Mutating a nanobody against the centromere protein J C-terminal domain

The target was a centromere protein J C-terminal domain-containing protein from Deuterostomia.

Target sequence: NTYSNLFSTEKHFPDGRKEITFPDQTIKNLFPDGQEESIFPDGTIVRVQRDGNKIIEFNNGQRELHTAQFKRREYPDGTVKTVYTNGHQETKYTSGRIRVKDKDGNVLMDTKL

Starting nanobody, numbered sequentially rather than by an antibody scheme: QVQLQESGGGLVQAGGSLRLSCAASGRTFYLYAMGWFRQAPGKEREFVATVDWFDGEIVYADFVKGRFTLSRDNAKNMVYLQMNSLKPEDTAVYYCGASDGAGSENFGTKVKYWGQGTQVTVSS

Predicted complex (target, then binder):
Amino acid sequence: NTYSNLFSTEKHFPDGRKEITFPDQTIKNLFPDGQEESIFPDGTIVRVQRDGNKIIEFNNGQRELHTAQFKRREYPDGTVKTVYTNGHQETKYTSGRIRVKDKDGNVLMDTKL
Amino acid sequence: QVQLQESGGGLVQAGGSLRLSCAASGRTFYLYAMGWFRQAPGKEREFVATVDWFDGEIVYADFVKGRFTLSRDNAKNMVYLQMNSLKPEDTAVYYCGASDGAGSENFGTKVKYWGQGTQVTVSS
Repeated sequence: NTYSNLFSTEKHFPDGRKEITFPDQTIKNLFPDGQEESIFPDGTIVRVQRDGNKIIEFNNGQRELHTAQFKRREYPDGTVKTVYTNGHQETKYTSGRIRVKDKDGNVLMDTKL
Repeated sequence: QVQLQESGGGLVQAGGSLRLSCAASGRTFYLYAMGWFRQAPGKEREFVATVDWFDGEIVYADFVKGRFTLSRDNAKNMVYLQMNSLKPEDTAVYYCGASDGAGSENFGTKVKYWGQGTQVTVSS
């Protein structure tokens, strides 16, 4: 079924999925297992998992994972950065070099000799 | 699309200070690393400082030597460059740039959006 209110439409599918199309053309999917997905007009996709973890896929190849313990961004060049709840910041380069800084910017570890 | 507008340049005596601002507008939802570059007459554009929006990491060019400080205001989509102890060799057009790569001294080769530049002139 399709339901419409003031500038949004809602579709209900046999498997229990609901699809909401917003006026700005954002599409939100609500899945029966409790997962949610939002697809933005620029191609950005945000997925919220049942446990609350969030995965964000940007149209430029960047990808983020947000958990209760950390946030992580994967850059298009292969660099991976992670920020932990204690403020530690980790950068993993494509070379395999790993650098860790504390919340104040002090280098705690750097595998570059 | 992201648009960048610099401001705050001007004429200042050696030893003085200026604060440059860069306003980002447009689709800032997935804002990249942003930074400052400068270009003196007859020279190539050179990296000054960059900040990564994700973790806030700041990298400065060696010539800065603590004289410049990069900062940001996420609520206003602003990046600032506080320039202290200015020298005549700091005279240049200063450009704001935004990129989809991690911040580094090679940031300039990855810049997708440039501002129009703001002139800084330091007299002796």

All structures here were computer models, and every effect on binding was predicted from them rather than measured.

The first step made the mutation Phe54Leu in CDR2 of the starting nanobody, which served as the template. Phe54 lay against the target's Glu64, Lys71, Arg72, Arg73, Lys81, Thr82 and Val83. Predicted binding was far weaker, and the variant could not be placed on the target with confidence. Long charged side chains have nonpolar stems, and a broad aromatic ring probably covered this patch better than leucine could.

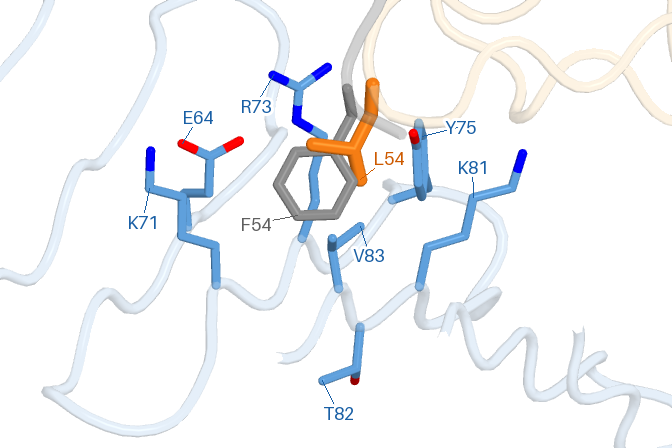
Phe54Leu, with the old side chain in gray, the new one in orange, and target residues including Lys71, Arg73 and Val83 in blue. Here and below, any dashes link polar atoms that lie close in one sampled model; the text goes by what most predictions agree on, which may be fewer bonds.

Step 2 replaced the same ring with an acid, Phe54Glu. The variant ranked far lower and had no reliable pose. Although the target's patch was rich in positive charge, a negative side chain apparently could not substitute for the ring's packing.

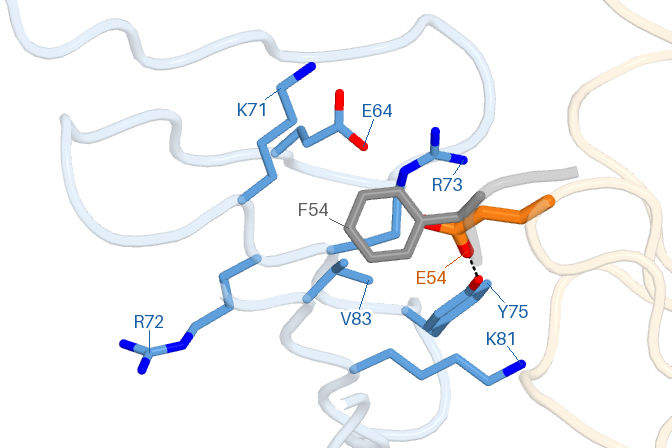
Phe54Glu near the target's Glu64, Lys71, Arg73 and Lys81.

Step 3 combined Phe54Glu with Ala102Ile in CDR3, where the alanine only grazed the target's Tyr75. The predicted effect was strongly negative, again with an uncertain pose. Phe54Glu had done similar damage alone, so all that could be said of isoleucine was that it offered no rescue.

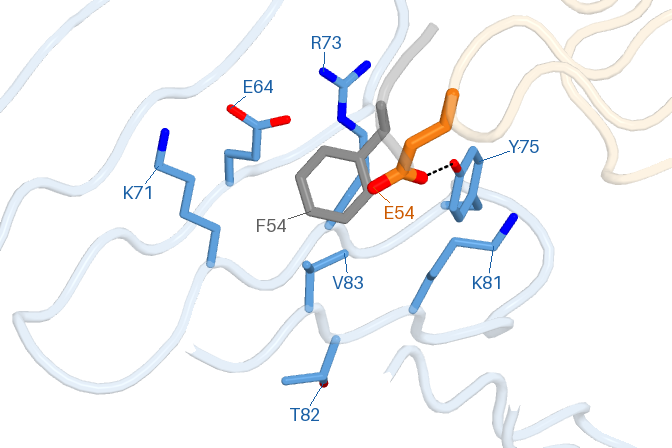
Phe54Glu with the target's Lys71, Arg73, Tyr75 and Val83.

Step 4 paired Glu57Lys in CDR2 with Lys112Thr in CDR3. Glu57 formed salt bridges with the target's Lys81, Arg99 and Lys101, while Lys112 had no lasting contact. This variant was predicted to bind more weakly. Lys57 put a positive charge near the target's Arg99 and Lys101, and the nanobody's Phe54 lost touch with target Glu64. Since Thr112 also made no lasting contact, repulsion at position 57 was the likelier cause.

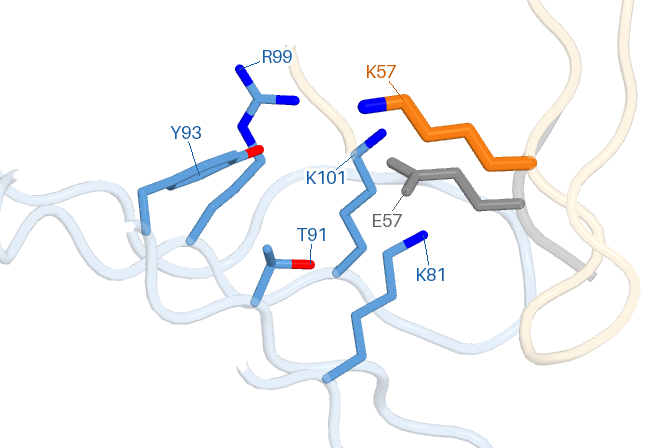
Glu57Lys near the target's Lys81, Arg99 and Lys101.

In step 5, Phe54Leu returned alongside Asp100Gly, at a CDR3 residue that brushed the target's Asn60 and Gln62. The pair was predicted to destabilize the complex greatly, and no dependable pose emerged. Losing the ring was probably enough to explain this, leaving the glycine's effect unknown.

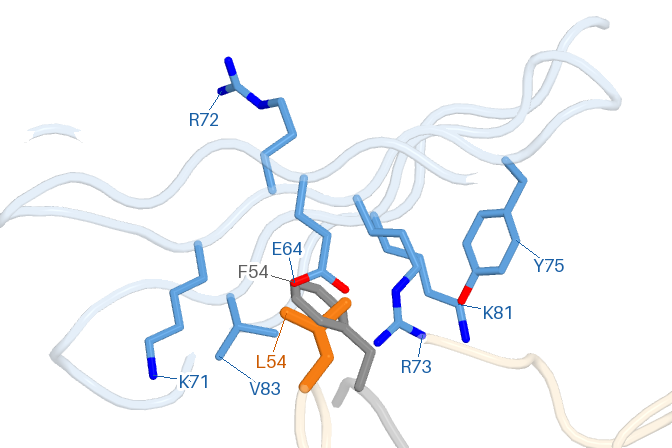
Phe54Leu with the target's Glu64, Arg72, Arg73 and Lys81.

Step 6 introduced Arg27Thr in CDR1 and Glu57Leu. Arg27 had a salt bridge to the target's Asp42, and Glu57 had its bridges to the target's basic cluster. Predicted binding was about the same. Thr27 had no stable contact, and Leu57 only skimmed target Lys81 and Lys101. The nanobody shifted, however: its Leu31 replaced Tyr30 against target Phe58 and made a backbone hydrogen bond to target Gln62, while its Ala102 settled on target Thr79. These gains may have offset the lost bridges. Neither mutation was kept.

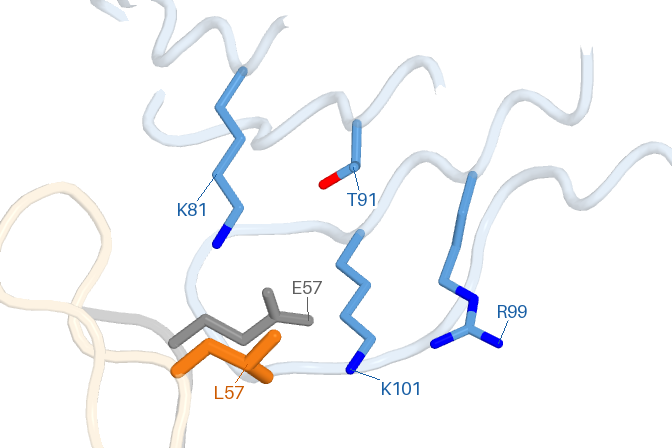
Glu57Leu near the target's Lys81, Thr91, Arg99 and Lys101.

Step 7, Gly101Ala, added a methyl group at a CDR3 position with no persistent contact. It ranked about level with the template and was not carried forward. Ala101 lightly touched target Tyr75, and the nanobody's Asp55 and Asp100 gained packing with target Gln89 and Asn60, respectively. These additions seemed to be worth little.

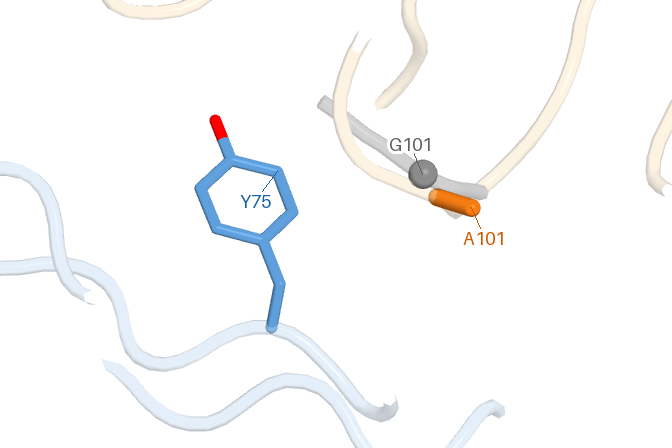
Gly101Ala beside the target's Tyr75.

Step 8 changed two CDR2 acids through Asp52Ser and Asp55Met. Both formed salt bridges with the target's Lys81, and Asp52 also hydrogen-bonded to its Tyr75. Predicted binding was weaker. The pose was too uncertain to read new contacts, but removing both charges around that lysine was a plausible cause.

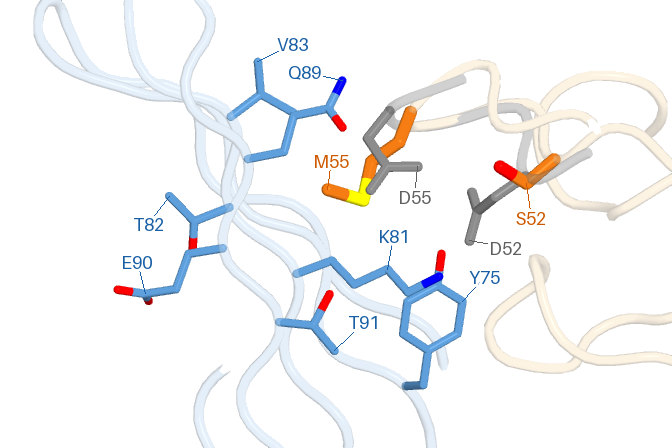
Asp52Ser and Asp55Met with the target's Tyr75, Lys81, Val83 and Gln89.

Step 9 made only Asp55Trp, replacing an acid that both leaned on and paired with target Lys81. The predicted effect was negative, with no trustworthy pose. Tryptophan removed the charge and added considerable bulk, and either could have mattered.

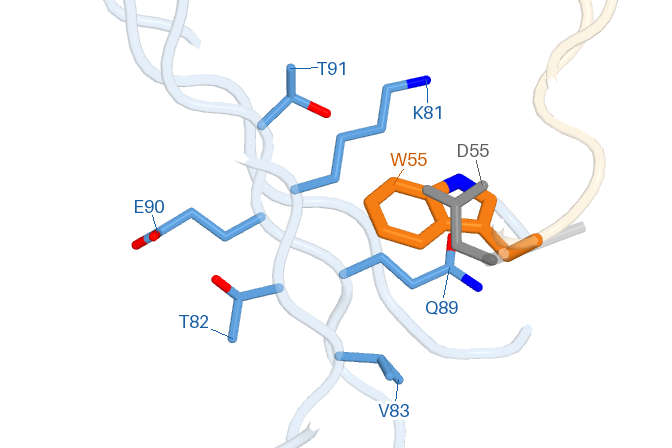
Asp55Trp near the target's Lys81, Val83 and Gln89.

Step 10 revisited the two partners of target Lys81 with Asp52Ser and Asp55Gly. This variant ranked far lower and could not be positioned reliably. The drop was larger than with serine and methionine in step 8, suggesting that glycine at 55 gave up useful packing or loosened the loop.

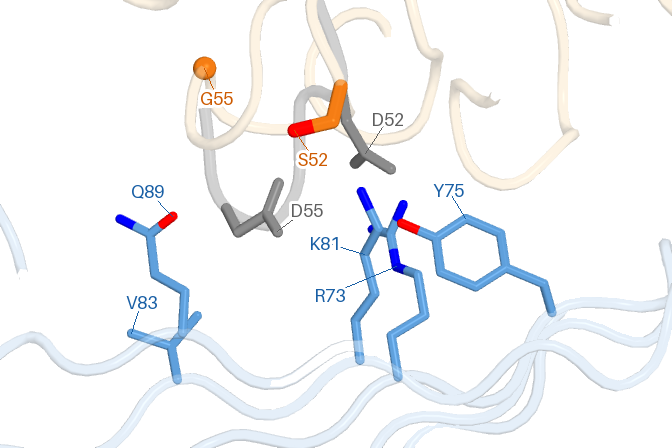
Asp52Ser and Asp55Gly laid onto the template's pose, with the target's Tyr75, Lys81 and Gln89.

In step 11, Asp55Lys reversed the charge of a residue bridged to target Lys81. The nanobody was predicted to bind much more weakly. Its placement was uncertain, but repulsion between the two lysines was a reasonable explanation.

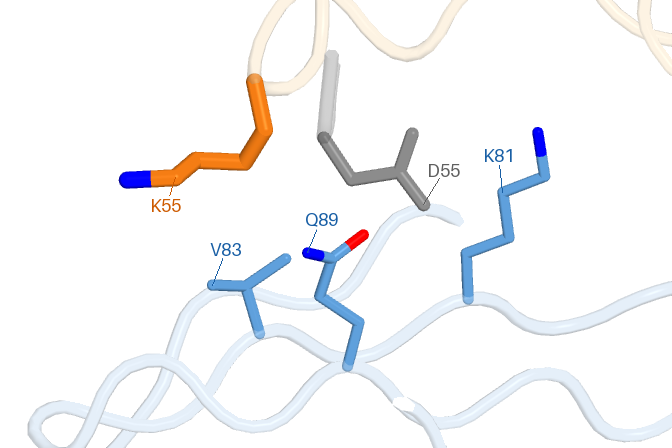
Asp55Lys with the target's Lys81, Val83 and Gln89.

Step 12 made Phe29Glu and Tyr32Phe in CDR1. Phe29 had no regular contact, and Tyr32 just reached the target's Gln62. The predicted effect was roughly neutral, so the template stayed. Glu29 grazed target Phe40, while Phe32 nestled against target Phe58, Gln62 and Arg73. The contacts did not explain why this extra packing brought no gain.

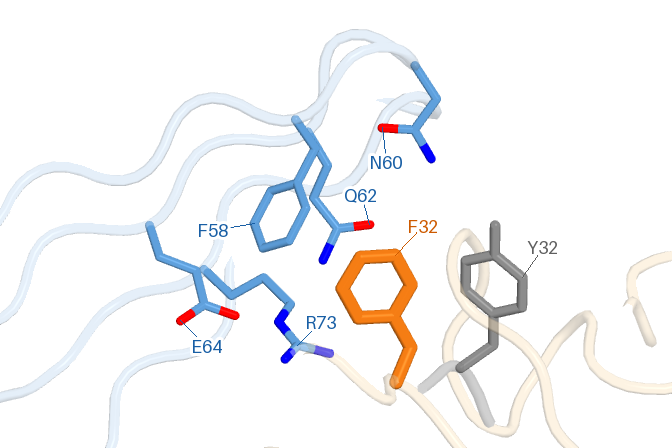
Tyr32Phe near the target's Phe58, Gln62 and Arg73.

Step 13 combined Tyr32Gln and Asp55Asn, altering the light contact with target Gln62 and a salt bridge to target Lys81. The ranking hardly moved, and neither mutation was retained. Gln32 hydrogen-bonded to target Gln62, and Asn55 rested against target Gln89 with a backbone hydrogen bond. The nanobody's Tyr30 gained a hydrogen bond to target Asp42, while its Asp52 lost one to target Tyr75. Asparagine, close to aspartate in shape, may have been tolerated because the new bonds compensated for the lost charge.

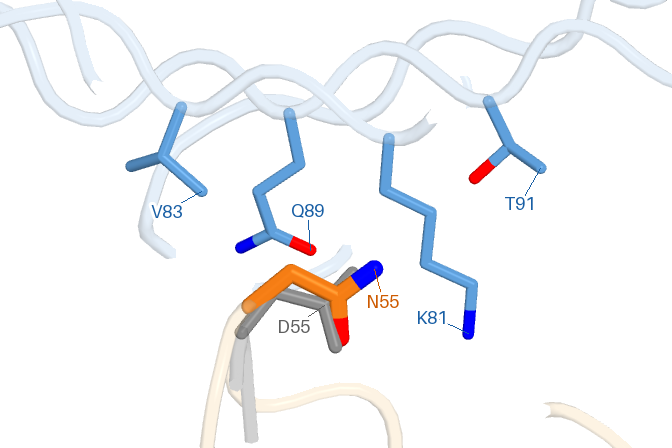
Asp55Asn with the target's Lys81, Val83, Gln89 and Thr91.

Step 14 was Ser104Gly, at a CDR3 residue with no lasting target contact. Predicted binding was far stronger, and this variant became the template. Gly104 made no lasting contact either, but the pose shifted. The nanobody's Leu31 took over from Tyr30 against target Phe58 and formed a backbone hydrogen bond to target Gln62. Its Asp52 gained packing with target Tyr75 and lost the salt bridge to target Lys81. Glycine allows backbone angles that serine disfavors, which may have let the loop seat better. Similar Leu31 contacts had appeared in step 6 without a net gain, so the contacts gave only a partial explanation.

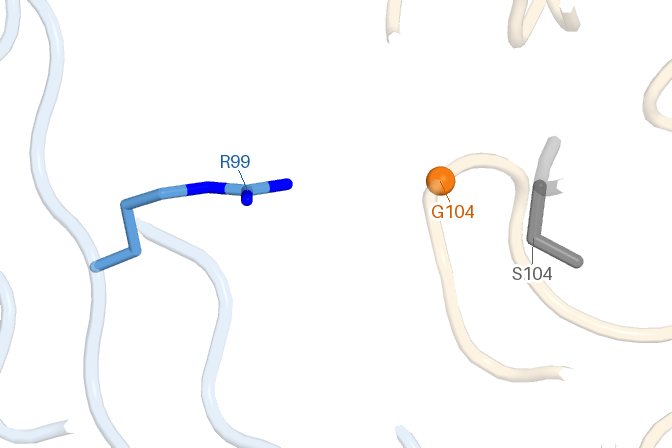
Ser104Gly with the target's Arg99.

Step 15 added Asp55Asn and Glu57Met to the new template. Here Asp55 had a salt bridge to target Lys81 and a backbone hydrogen bond to target Gln89, and Glu57 still bridged the basic cluster. The predicted effect was strongly negative. Asn55 made only glancing contact with target Lys81, Val83 and Gln89, and Met57 lay against target Lys101. The nanobody's Asp52 regained its bridge to target Lys81 but lost its packing with target Tyr75. Each acid had been neutralized without net cost in steps 6 and 13, so losing both together may have been the problem, though the template also differed.

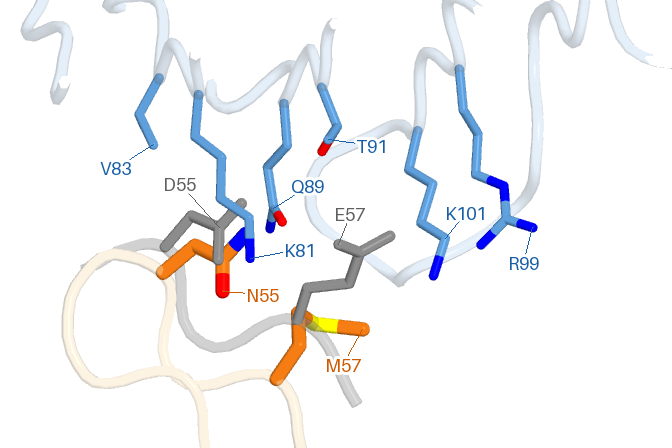
Asp55Asn and Glu57Met near the target's Lys81, Gln89, Arg99 and Lys101.

Step 16, Ala102Pro, changed a residue that now sat against the target's Tyr75 and Thr79. Predicted binding was essentially unchanged, and alanine stayed. Proline kept those contacts and added target Asp77. Meanwhile, the nanobody's Asp52 traded packing with target Tyr75 for a bridge to target Lys81, and its Glu57 lost packing with target Lys101. Gains and losses apparently balanced.

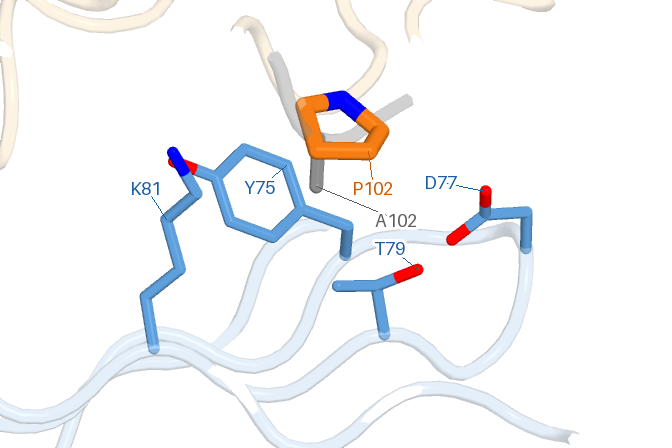
Ala102Pro with the target's Tyr75, Asp77 and Thr79.

Step 17 made Gly101Arg, where the glycine now lightly touched the target's Tyr75 and Asp77. The mutation was predicted to destabilize the complex. Arg101 lay against target Asp77 without forming a salt bridge, and the nanobody's Asp52 lost its packing with target Tyr75. Since alanine had been tolerated on the earlier template, arginine may simply have been too large.

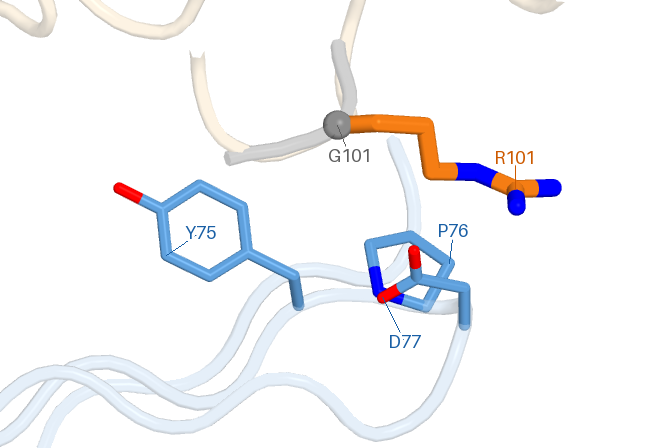
Gly101Arg near the target's Tyr75, Pro76 and Asp77.

Step 18 joined Gly101Arg to Phe54Met, whose original ring still covered the target's strands around Arg73 and Val83. The variant ranked far lower. Met54 kept most of the ring's contacts but missed target Glu64, and Arg101 again met target Asp77. The drop exceeded that of Gly101Arg alone, suggesting that a flexible chain was a poor replacement for a flat ring.

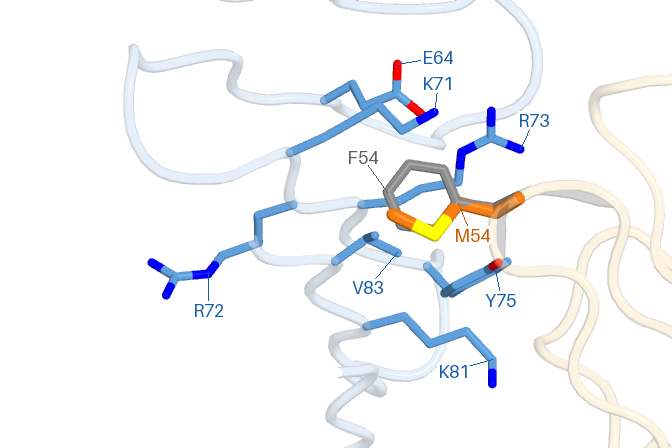
Phe54Met with the target's Glu64, Lys71, Arg73 and Val83.

Step 19 made Glu57Asp and Ile58Leu in CDR2. Glu57 formed salt bridges with the target's Lys81, Arg99 and Lys101, and Ile58 had a backbone hydrogen bond to that same Lys101. The variant was predicted to bind more tightly and became the template. Asp57 kept the bridges, Leu58 kept the hydrogen bond, and the nanobody's Ala102 gained a backbone hydrogen bond to target Asp77. The shorter acid may have held its partners at a smaller cost in flexibility, but the two mutations were not tested separately.

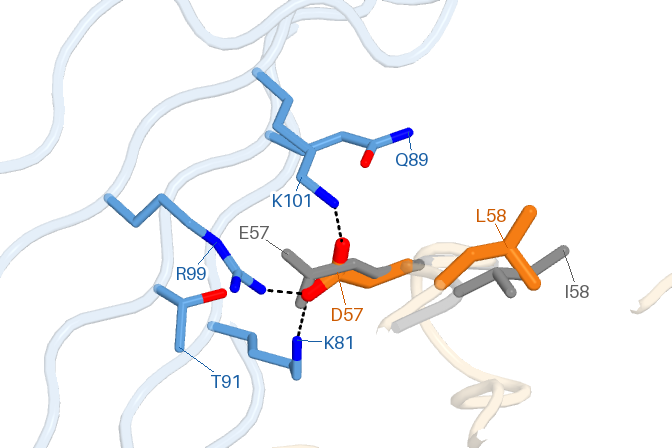
Glu57Asp and Ile58Leu near the target's Lys81, Arg99 and Lys101.

The best design therefore carried Ser104Gly, Glu57Asp and Ile58Leu. It ranked far higher than the starting nanobody, and its interface was modelled with confidence.

Final sequence: QVQLQESGGGLVQAGGSLRLSCAASGRTFYLYAMGWFRQAPGKEREFVATVDWFDGDLVYADFVKGRFTLSRDNAKNMVYLQMNSLKPEDTAVYYCGASDGAGGENFGTKVKYWGQGTQVTVSS

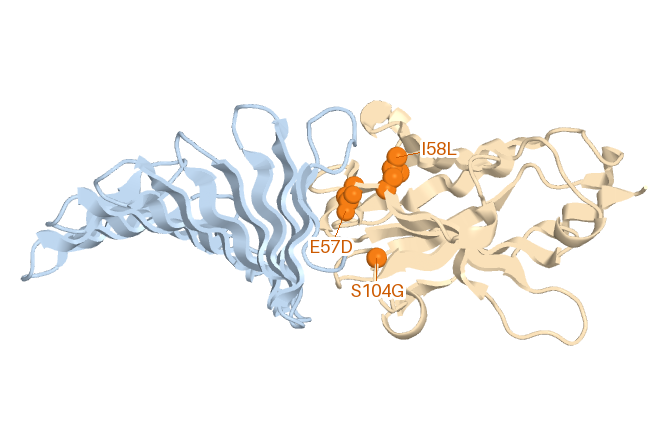
The final complex, with the target in pale blue, the nanobody in pale orange, and side chains that differ from the start as orange spheres.

Overall, the predictions favored a binder whose CDR2 placed an aromatic ring and several acids on the target's basic strands. The clearest preference was for Phe54, against the target's Glu64, Lys71 to Arg73, Lys81 and Val83. Around it, the nanobody's Asp52 met target Tyr75, Asp55 met target Lys81 and Gln89, and an acid at 57 paired with target Lys81, Arg99 and Lys101.

In CDR3, the predictions favored glycine at 104, probably for the loop's shape, and a small residue at 101, while alanine or proline served at 102 against target Tyr75 and Thr79. The final model also placed the nanobody's Leu31 against target Phe58, and paired its Glu105 and Lys110 with target Arg97 and Asp77, though these positions were never mutated.

The changes to avoid, by these predictions, were leucine, methionine or glutamate at 54, lysine at 55 and probably 57, tryptophan at 55, arginine at 101, and removing Asp55 together with another CDR2 acid. Extra contacts alone did not reliably strengthen predicted binding, and the largest gain came from a residue with no lasting contact with the target.